Client: The target is a 2OG-Fe(II) oxygenase from Burkholderiales, or possibly one domain of it: MGAREIHALIAALDDKNSTIGADGEELCYFGQEMPPSLHAWYEALYRWLVPVANRWNELAGIERRFPDELNTFLELNGHASQNRPQSHLYRLRESERRALHRHDEGEWIFPLQIVALMSEPQRDFTGGEFVMTEQRPRMQSRPMVVPLAFGDMAIIASAQRPVQGTHGYYRASLKHAVSRVRSGERIGLELIFHQAA

The starting design is a 79-residue minibinder: MAKLYFPSKNGKFFVISSGMKEFLKQLRDADKDQKIIMIRMVLDILRGASEEEREKKLKEVRKELDKEDVEKILRRLKK

Predicted starting complex, target first:
Amino acid sequence: MGAREIHALIAALDDKNSTIGADGEELCYFGQEMPPSLHAWYEALYRWLVPVANRWNELAGIERRFPDELNTFLELNGHASQNRPQSHLYRLRESERRALHRHDEGEWIFPLQIVALMSEPQRDFTGGEFVMTEQRPRMQSRPMVVPLAFGDMAIIASAQRPVQGTHGYYRASLKHAVSRVRSGERIGLELIFHQAA
Amino acid sequence: MAKLYFPSKNGKFFVISSGMKEFLKQLRDADKDQKIIMIRMVLDILRGASEEEREKKLKEVRKELDKEDVEKILRRLKK
Repeated sequence: MGAREIHALIAALDDKNSTIGADGEELCYFGQEMPPSLHAWYEALYRWLVPVANRWNELAGIERRFPDELNTFLELNGHASQNRPQSHLYRLRESERRALHRHDEGEWIFPLQIVALMSEPQRDFTGGEFVMTEQRPRMQSRPMVVPLAFGDMAIIASAQRPVQGTHGYYRASLKHAVSRVRSGERIGLELIFHQAA
Repeated sequence: MAKLYFPSKNGKFFVISSGMKEFLKQLRDADKDQKIIMIRMVLDILRGASEEEREKKLKEVRKELDKEDVEKILRRLKK
């Protein structure tokens, strides 16, 4: 994603009716108003991730399978009363953070999502590290810092992923957070392929 | 230049880039999920290409994979 596209997304956050999230962050949810270039990425990324999403369900012994096309999947969400778009931009100012969370509300949970950093570390903000935790059953959570660079995207688990154990696969819980911004403003993007109930 | 990271189970990230040489190096070191995603991307990008160009690029991709991995990944993607 180039600088022109990033600036366009940031302008959308500034121009639209944003809301305040649970952690005090400024949020702008995308719906049918997603910019065309971002929507093209959203559709392509869905198609690229579906085979892994279906492999994860196979490994977990889950019979549900995700369709190849995003619009077909969104129709399935609607039939399951999952109608709240989850993809969003957010802004964290000095002292703000995002608490650990995951995206698991609904019958249809797409197990992979995108996170991206829309501001430059060290130039635009300090602090604000992107952190994931993984908790395997009956074990302590394991944290990991994801070293996002400006304009890059990362594929992460939205809630759970399969882990190979001694006697087959089990599922670990994945959550993500943003640490306290120490200075400046951090702008992030999350693309979530399922809608919430 | 935008990059697409995919964290491996060892905590390292792969940069999915436009350069074929670097892409093939990353593919060699990728885990199963990363390989599936990367090959799906190639197949999508090549959808509009000639049969000759598609076969040439896929031949390069196959050189970086174990024979068993190739068969499993392609079978999954054709479903």

Where do they meet?

Consultant: The binder's first strand pairs with the target strand around Met153 and Ile155. Its second helix lies against a target helix bearing Arg47, Trp48, Val52, Arg55 and Trp56. All structures and binding effects here are calculated, and none is measured.

Client: What does D33N do in the binder's second helix?

Consultant: The predicted effect is strongly negative. Asp33 forms a salt bridge with target Arg55, hydrogen-bonds to Trp56 and touches Val52. With asparagine, similar in shape but neutral, no reliable binding pose emerges, suggesting that the charge matters.

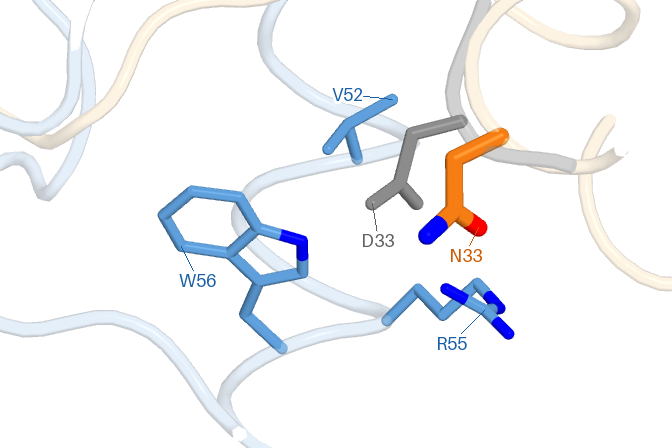
D33N overlaid on the earlier pose near Val52, Arg55 and Trp56, with the old side chain gray, the new one orange and target residues blue. Here and below, any dashes link polar atoms that lie close in one sampled model; the discussion ignores those that don't recur across predictions.

Client: And F13Y, on the second strand?

Consultant: Predicted binding is about the same. Phe13 rests against target Val146, and tyrosine keeps that contact while also reaching Met144, without evident benefit.

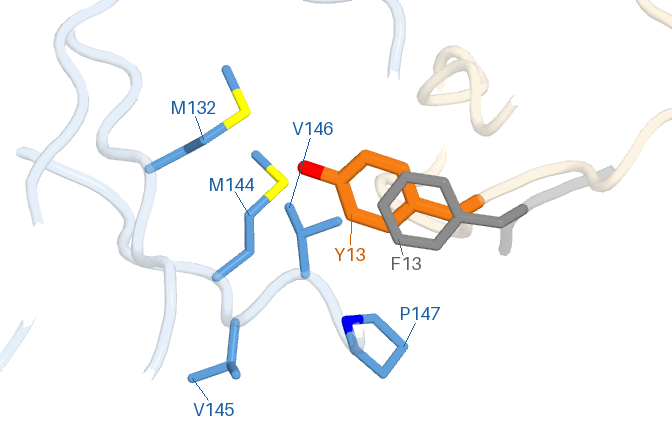
F13Y beside target Met144 and Val146.

Client: What about A2P, near the binder's N-terminus?

Consultant: The calculation is indifferent. Ala2 grazes target Met1 and Gly151, whereas proline settles against Met1 and Trp41. Binder Leu4 also loses touch with target Ile155.

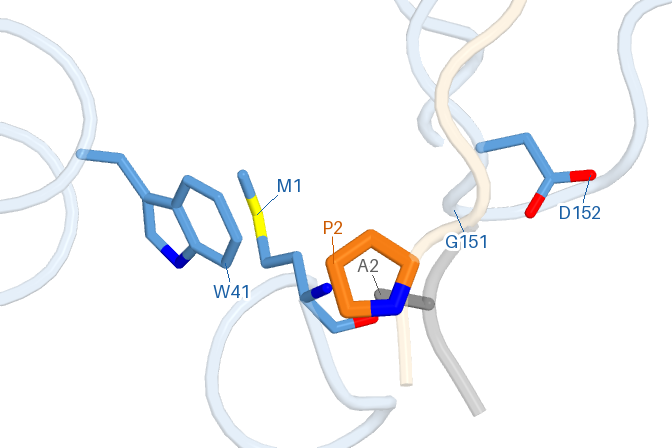
A2P with target Met1, Trp41 and Gly151.

Client: How does F13L compare with the starting design?

Consultant: It is an equivalent predicted binder. Leucine retains target Val146 and adds Pro147, while binder Lys9 gains a backbone hydrogen bond to target Arg161. An aromatic ring seems optional here.

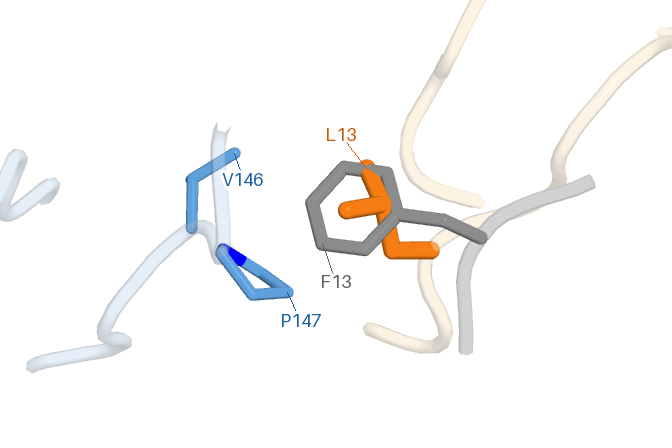
F13L next to target Val146 and Pro147.

Client: What happens with D44S, in the second helix?

Consultant: It is heavily disfavored by the calculation. Asp44 pairs with the charge of target Arg47, and both hydrogen-bonds to Trp48 and lies against it. Serine, shorter and uncharged, probably cannot serve both partners, and the variant has no dependable pose.

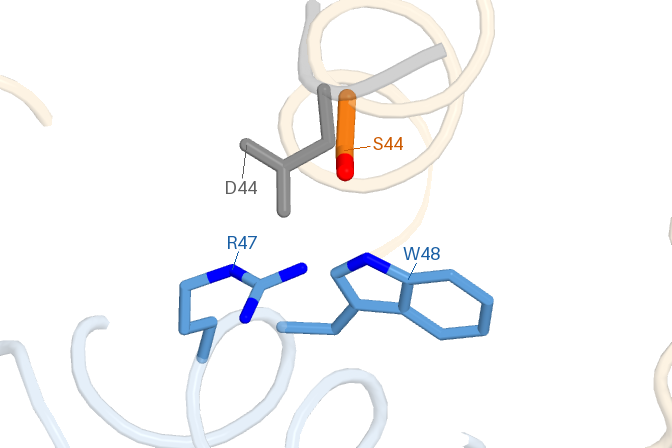
D44S superimposed on the earlier pose by target Arg47 and Trp48.

Client: And K3N, on the first strand?

Consultant: The predicted effect is neutral. Lys3 leans on target Asp152, and Asn3 makes a hydrogen bond with it involving the backbone. Both keep the main-chain pairing with Met153, which may explain the tolerance.

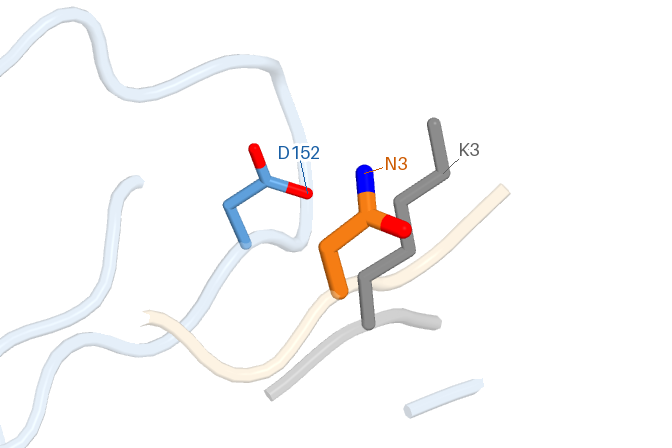
K3N alongside target Asp152.

Client: What does D33F give?

Consultant: A far poorer predicted binder. Phenylalanine can replace neither the salt bridge to target Arg55 nor the hydrogen bond to Trp56, and no trustworthy pose is found. Hydrophobic bulk appears to be no substitute for the carboxylate.

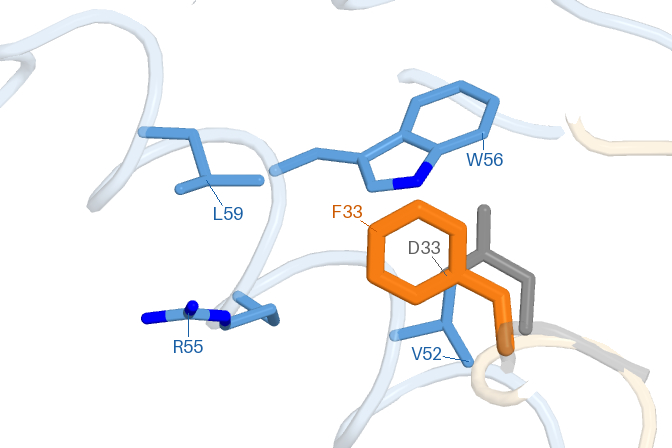
D33F near target Val52, Arg55 and Trp56.

Client: How about P7R, on the first strand?

Consultant: Predicted binding hardly changes. Pro7 only brushes target Ile155, and arginine finds no lasting partner. The pose shifts, but there is apparently little contact to lose at this position.

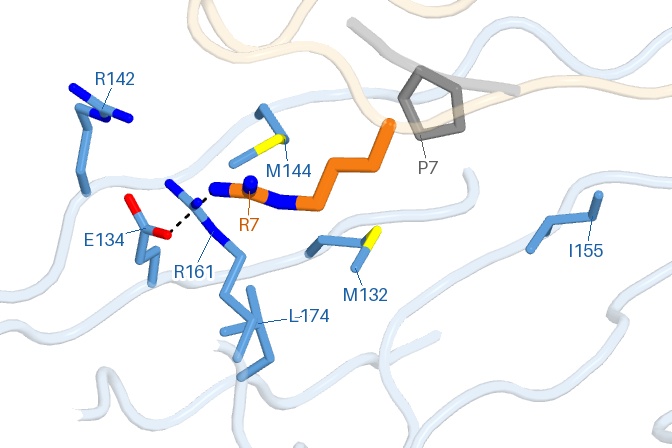
P7R with target Met144, Ile155 and Arg161.

Client: And D44A?

Consultant: That is predicted to weaken binding greatly. Alanine removes the group that engages target Arg47 and Trp48, and as with serine, the binder cannot be placed with confidence.

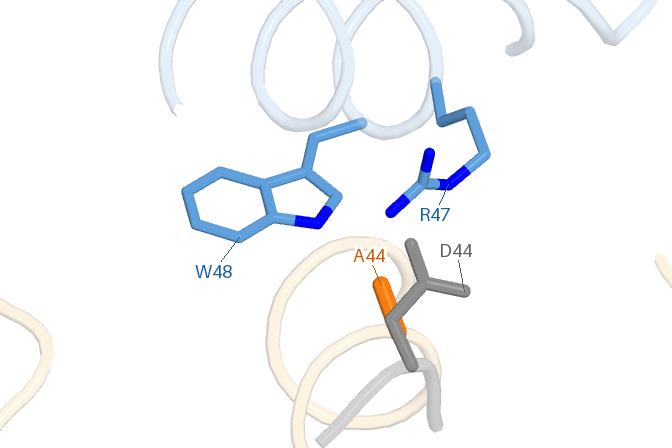
D44A laid onto the earlier pose beside target Arg47 and Trp48.

Client: What does Y5R do to the first strand?

Consultant: It comes out level in the calculation. Tyr5 hydrogen-bonds to target Asp152, touches it along with Met153 and Ala154, and pairs its backbone with Met153 and Ile155. Arginine trades these for a salt bridge to Asp152, which perhaps compensates.

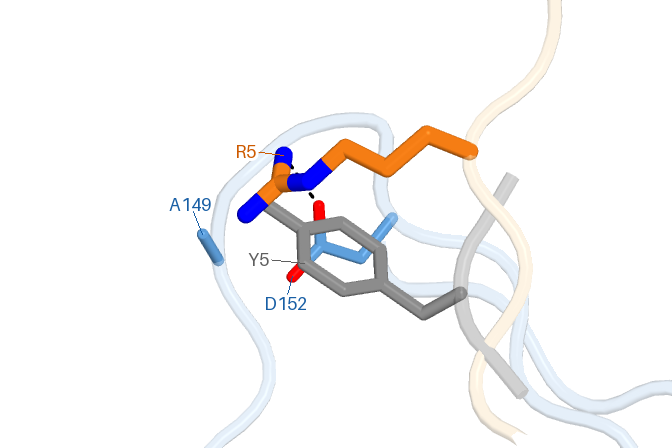
Y5R near target Ala149 and Asp152, with the old binder laid onto the new pose.

Client: What about I37F, in the second helix?

Consultant: This mutation is predicted to strengthen binding. Ile37 touches target Leu49 and Val52. Phenylalanine gives up Val52 but keeps Leu49 and reaches Leu45, Trp48 and Ile155, so its ring probably fills the hydrophobic space between the target's helix and strand more fully. That comes despite binder Leu4 losing Leu45 and binder Arg40 losing a hydrogen bond to the backbone of target Arg47. The variant becomes the current lead.

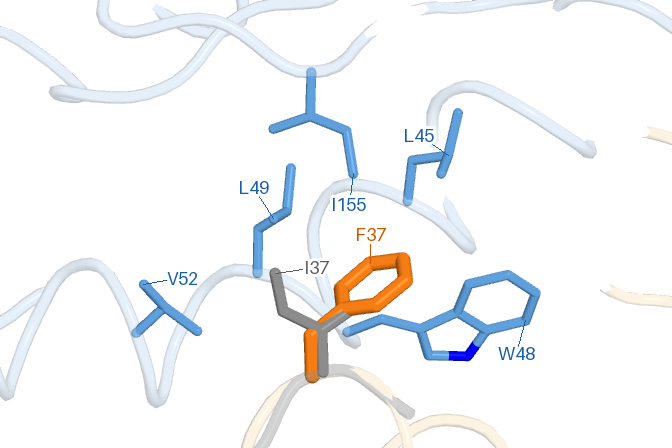
I37F among target Leu45, Trp48, Leu49, Val52 and Ile155.

Client: With Phe37 in place, what does R76D do in the fourth helix?

Consultant: The predicted effect is negligible. Arg76 forms a salt bridge with target Glu58 but sits against the positive Arg55. Aspartate loses both and lies near the negative Glu58 instead. Either charge thus meets a like charge, which may explain the tie.

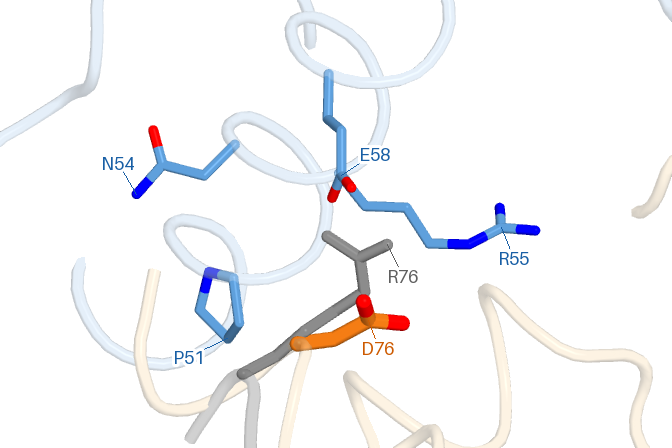
R76D near target Arg55 and Glu58.

Client: And A2K?

Consultant: It matches the current lead in predicted binding. Ala2 has no persistent contact in that design, and lysine only skims target Met1, Gly151 and Asp152. Binder Arg40 regains its hydrogen bond to the backbone of target Arg47, to no clear advantage.

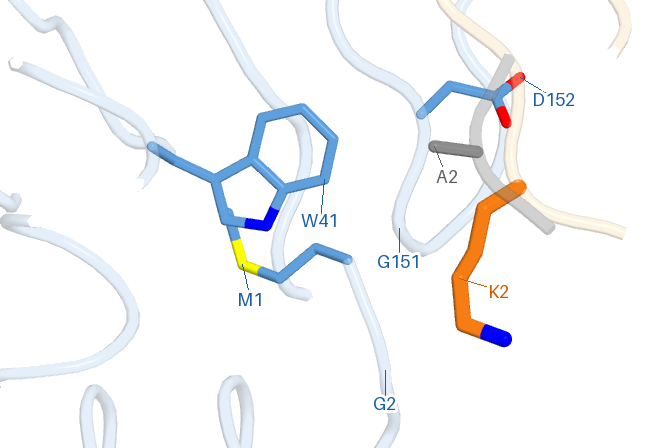
A2K by target Met1, Gly151 and Asp152.

Client: How does D33N fare alongside Phe37?

Consultant: It is again sharply disfavored by the calculation. The salt bridge to target Arg55 is no longer possible, and no credible pose results. The added hydrophobic contact apparently cannot cover that loss.

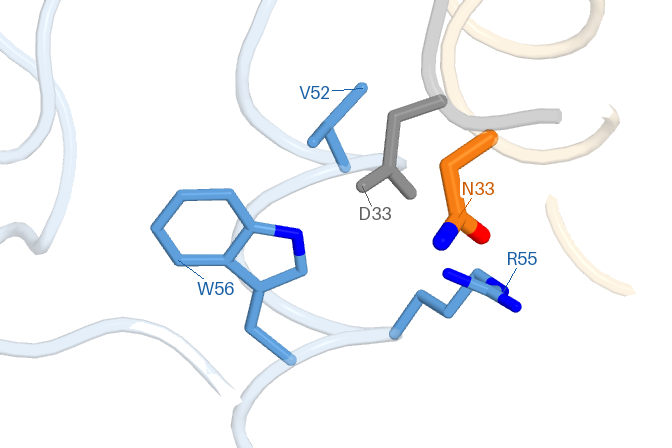
D33N placed on the earlier pose with target Val52, Arg55 and Trp56.

Client: What about F13M?

Consultant: Predicted binding holds steady. In the current lead Phe13 lies against target Pro147, while methionine makes only glancing contact with it and Val146. Binder Lys9 picks up the backbone hydrogen bond to target Arg161. Position 13 seems undemanding among these largely hydrophobic side chains.

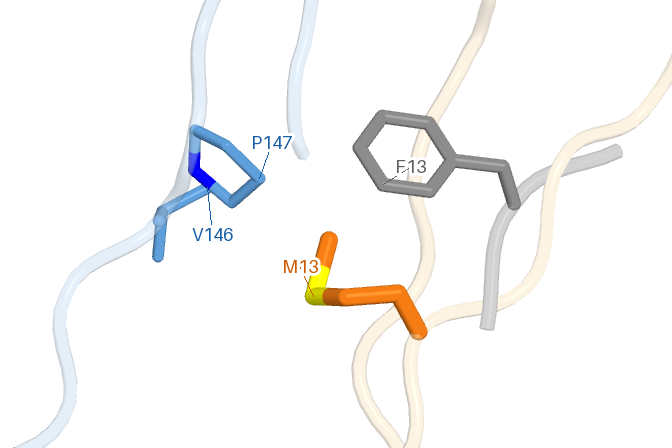
F13M near target Val146 and Pro147, with the old binder overlaid on the new pose.

Client: And D44M?

Consultant: The predicted effect is severely negative. Methionine touches target Trp41 and Trp48, but the salt bridge to Arg47 and the hydrogen bond to Trp48 are gone. The pose moves, and binder Asp33 loses its salt bridge to target Arg55 as well. Since small and large replacements alike fare badly, the carboxylate is probably what counts.

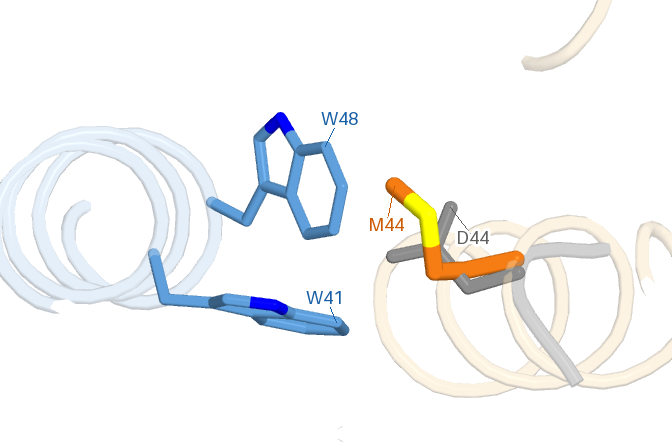
D44M beside target Trp41 and Trp48, with the old binder superimposed on the new pose.

Client: What does R40N do in the second helix?

Consultant: It yields a better predicted binder. Arg40 stretches across target Arg47, Trp48 and Pro51 and forms a salt bridge with Asp68. Asparagine gives up that reach, staying against Trp48 and hydrogen-bonding to its backbone. A compact neutral group may suit a helix already rich in arginine.

Elsewhere, binder Arg47 and Arg76 no longer crowd the like charges of target Arg47 and Arg55. Binder Ala2, Tyr5 and Phe13 gain contact with target Gly151, Leu148 and Met132 respectively, so the benefit may be spread out. This variant, carrying Phe37 and Asn40, is now the current lead.

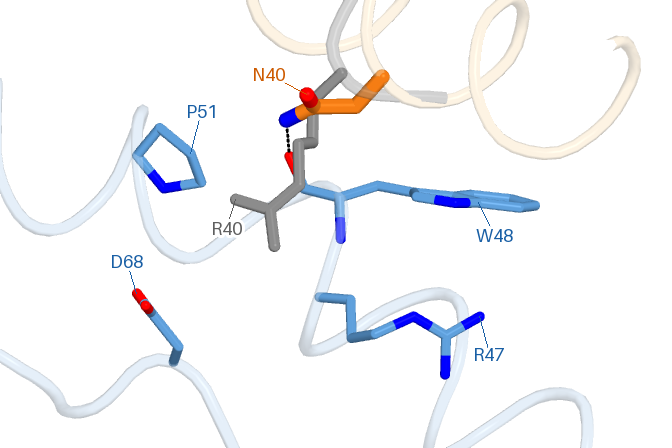
R40N with target Arg47, Trp48, Pro51 and Asp68.

Client: And M41L, next door?

Consultant: It is predicted to weaken binding substantially. Methionine and leucine both touch target Trp48, although binder Ala2 and Phe13 lose contact with target Gly151 and Ile156. Branched leucine may fit less comfortably, but the contacts do not explain so large a drop.

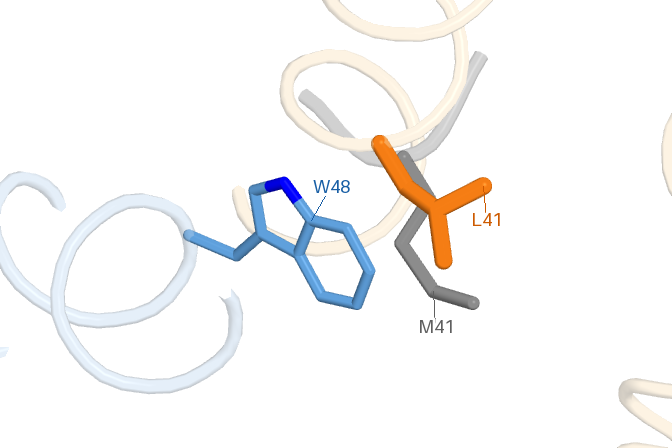
M41L against target Trp48.

Client: Which design is best overall?

Consultant: The one with I37F and R40N, a far better predicted binder than the start, with a confidently modelled interface: MAKLYFPSKNGKFFVISSGMKEFLKQLRDADKDQKIFMINMVLDILRGASEEEREKKLKEVRKELDKEDVEKILRRLKK

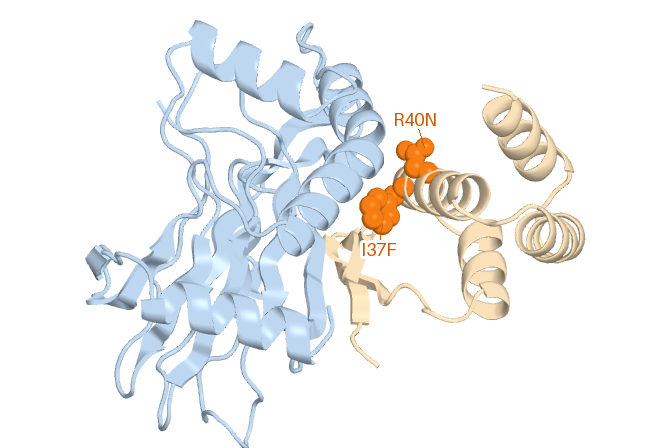
The final complex, with the target pale blue, the binder pale orange and the side chains of I37F and R40N as orange spheres.

Client: So what does this target want from a binder?

Consultant: The predictions favor a helix anchored by aspartates, with Asp33 facing target Arg55 and Trp56, and Asp44 facing target Arg47 and Trp48. Between them they favor a large hydrophobic ring at 37, reaching from the target's helix to Ile155, a compact polar asparagine at 40, and methionine at 41 against Trp48.

The final model also keeps the binder's first strand paired with target Met153 and Ile155. Binder positions 2, 3, 5, 7, 13 and 76 tolerate the substitutions tried, without predicted gain. What the calculations advise against is replacing either aspartate with an uncharged residue, or exchanging Met41 for leucine, however conservative that looks.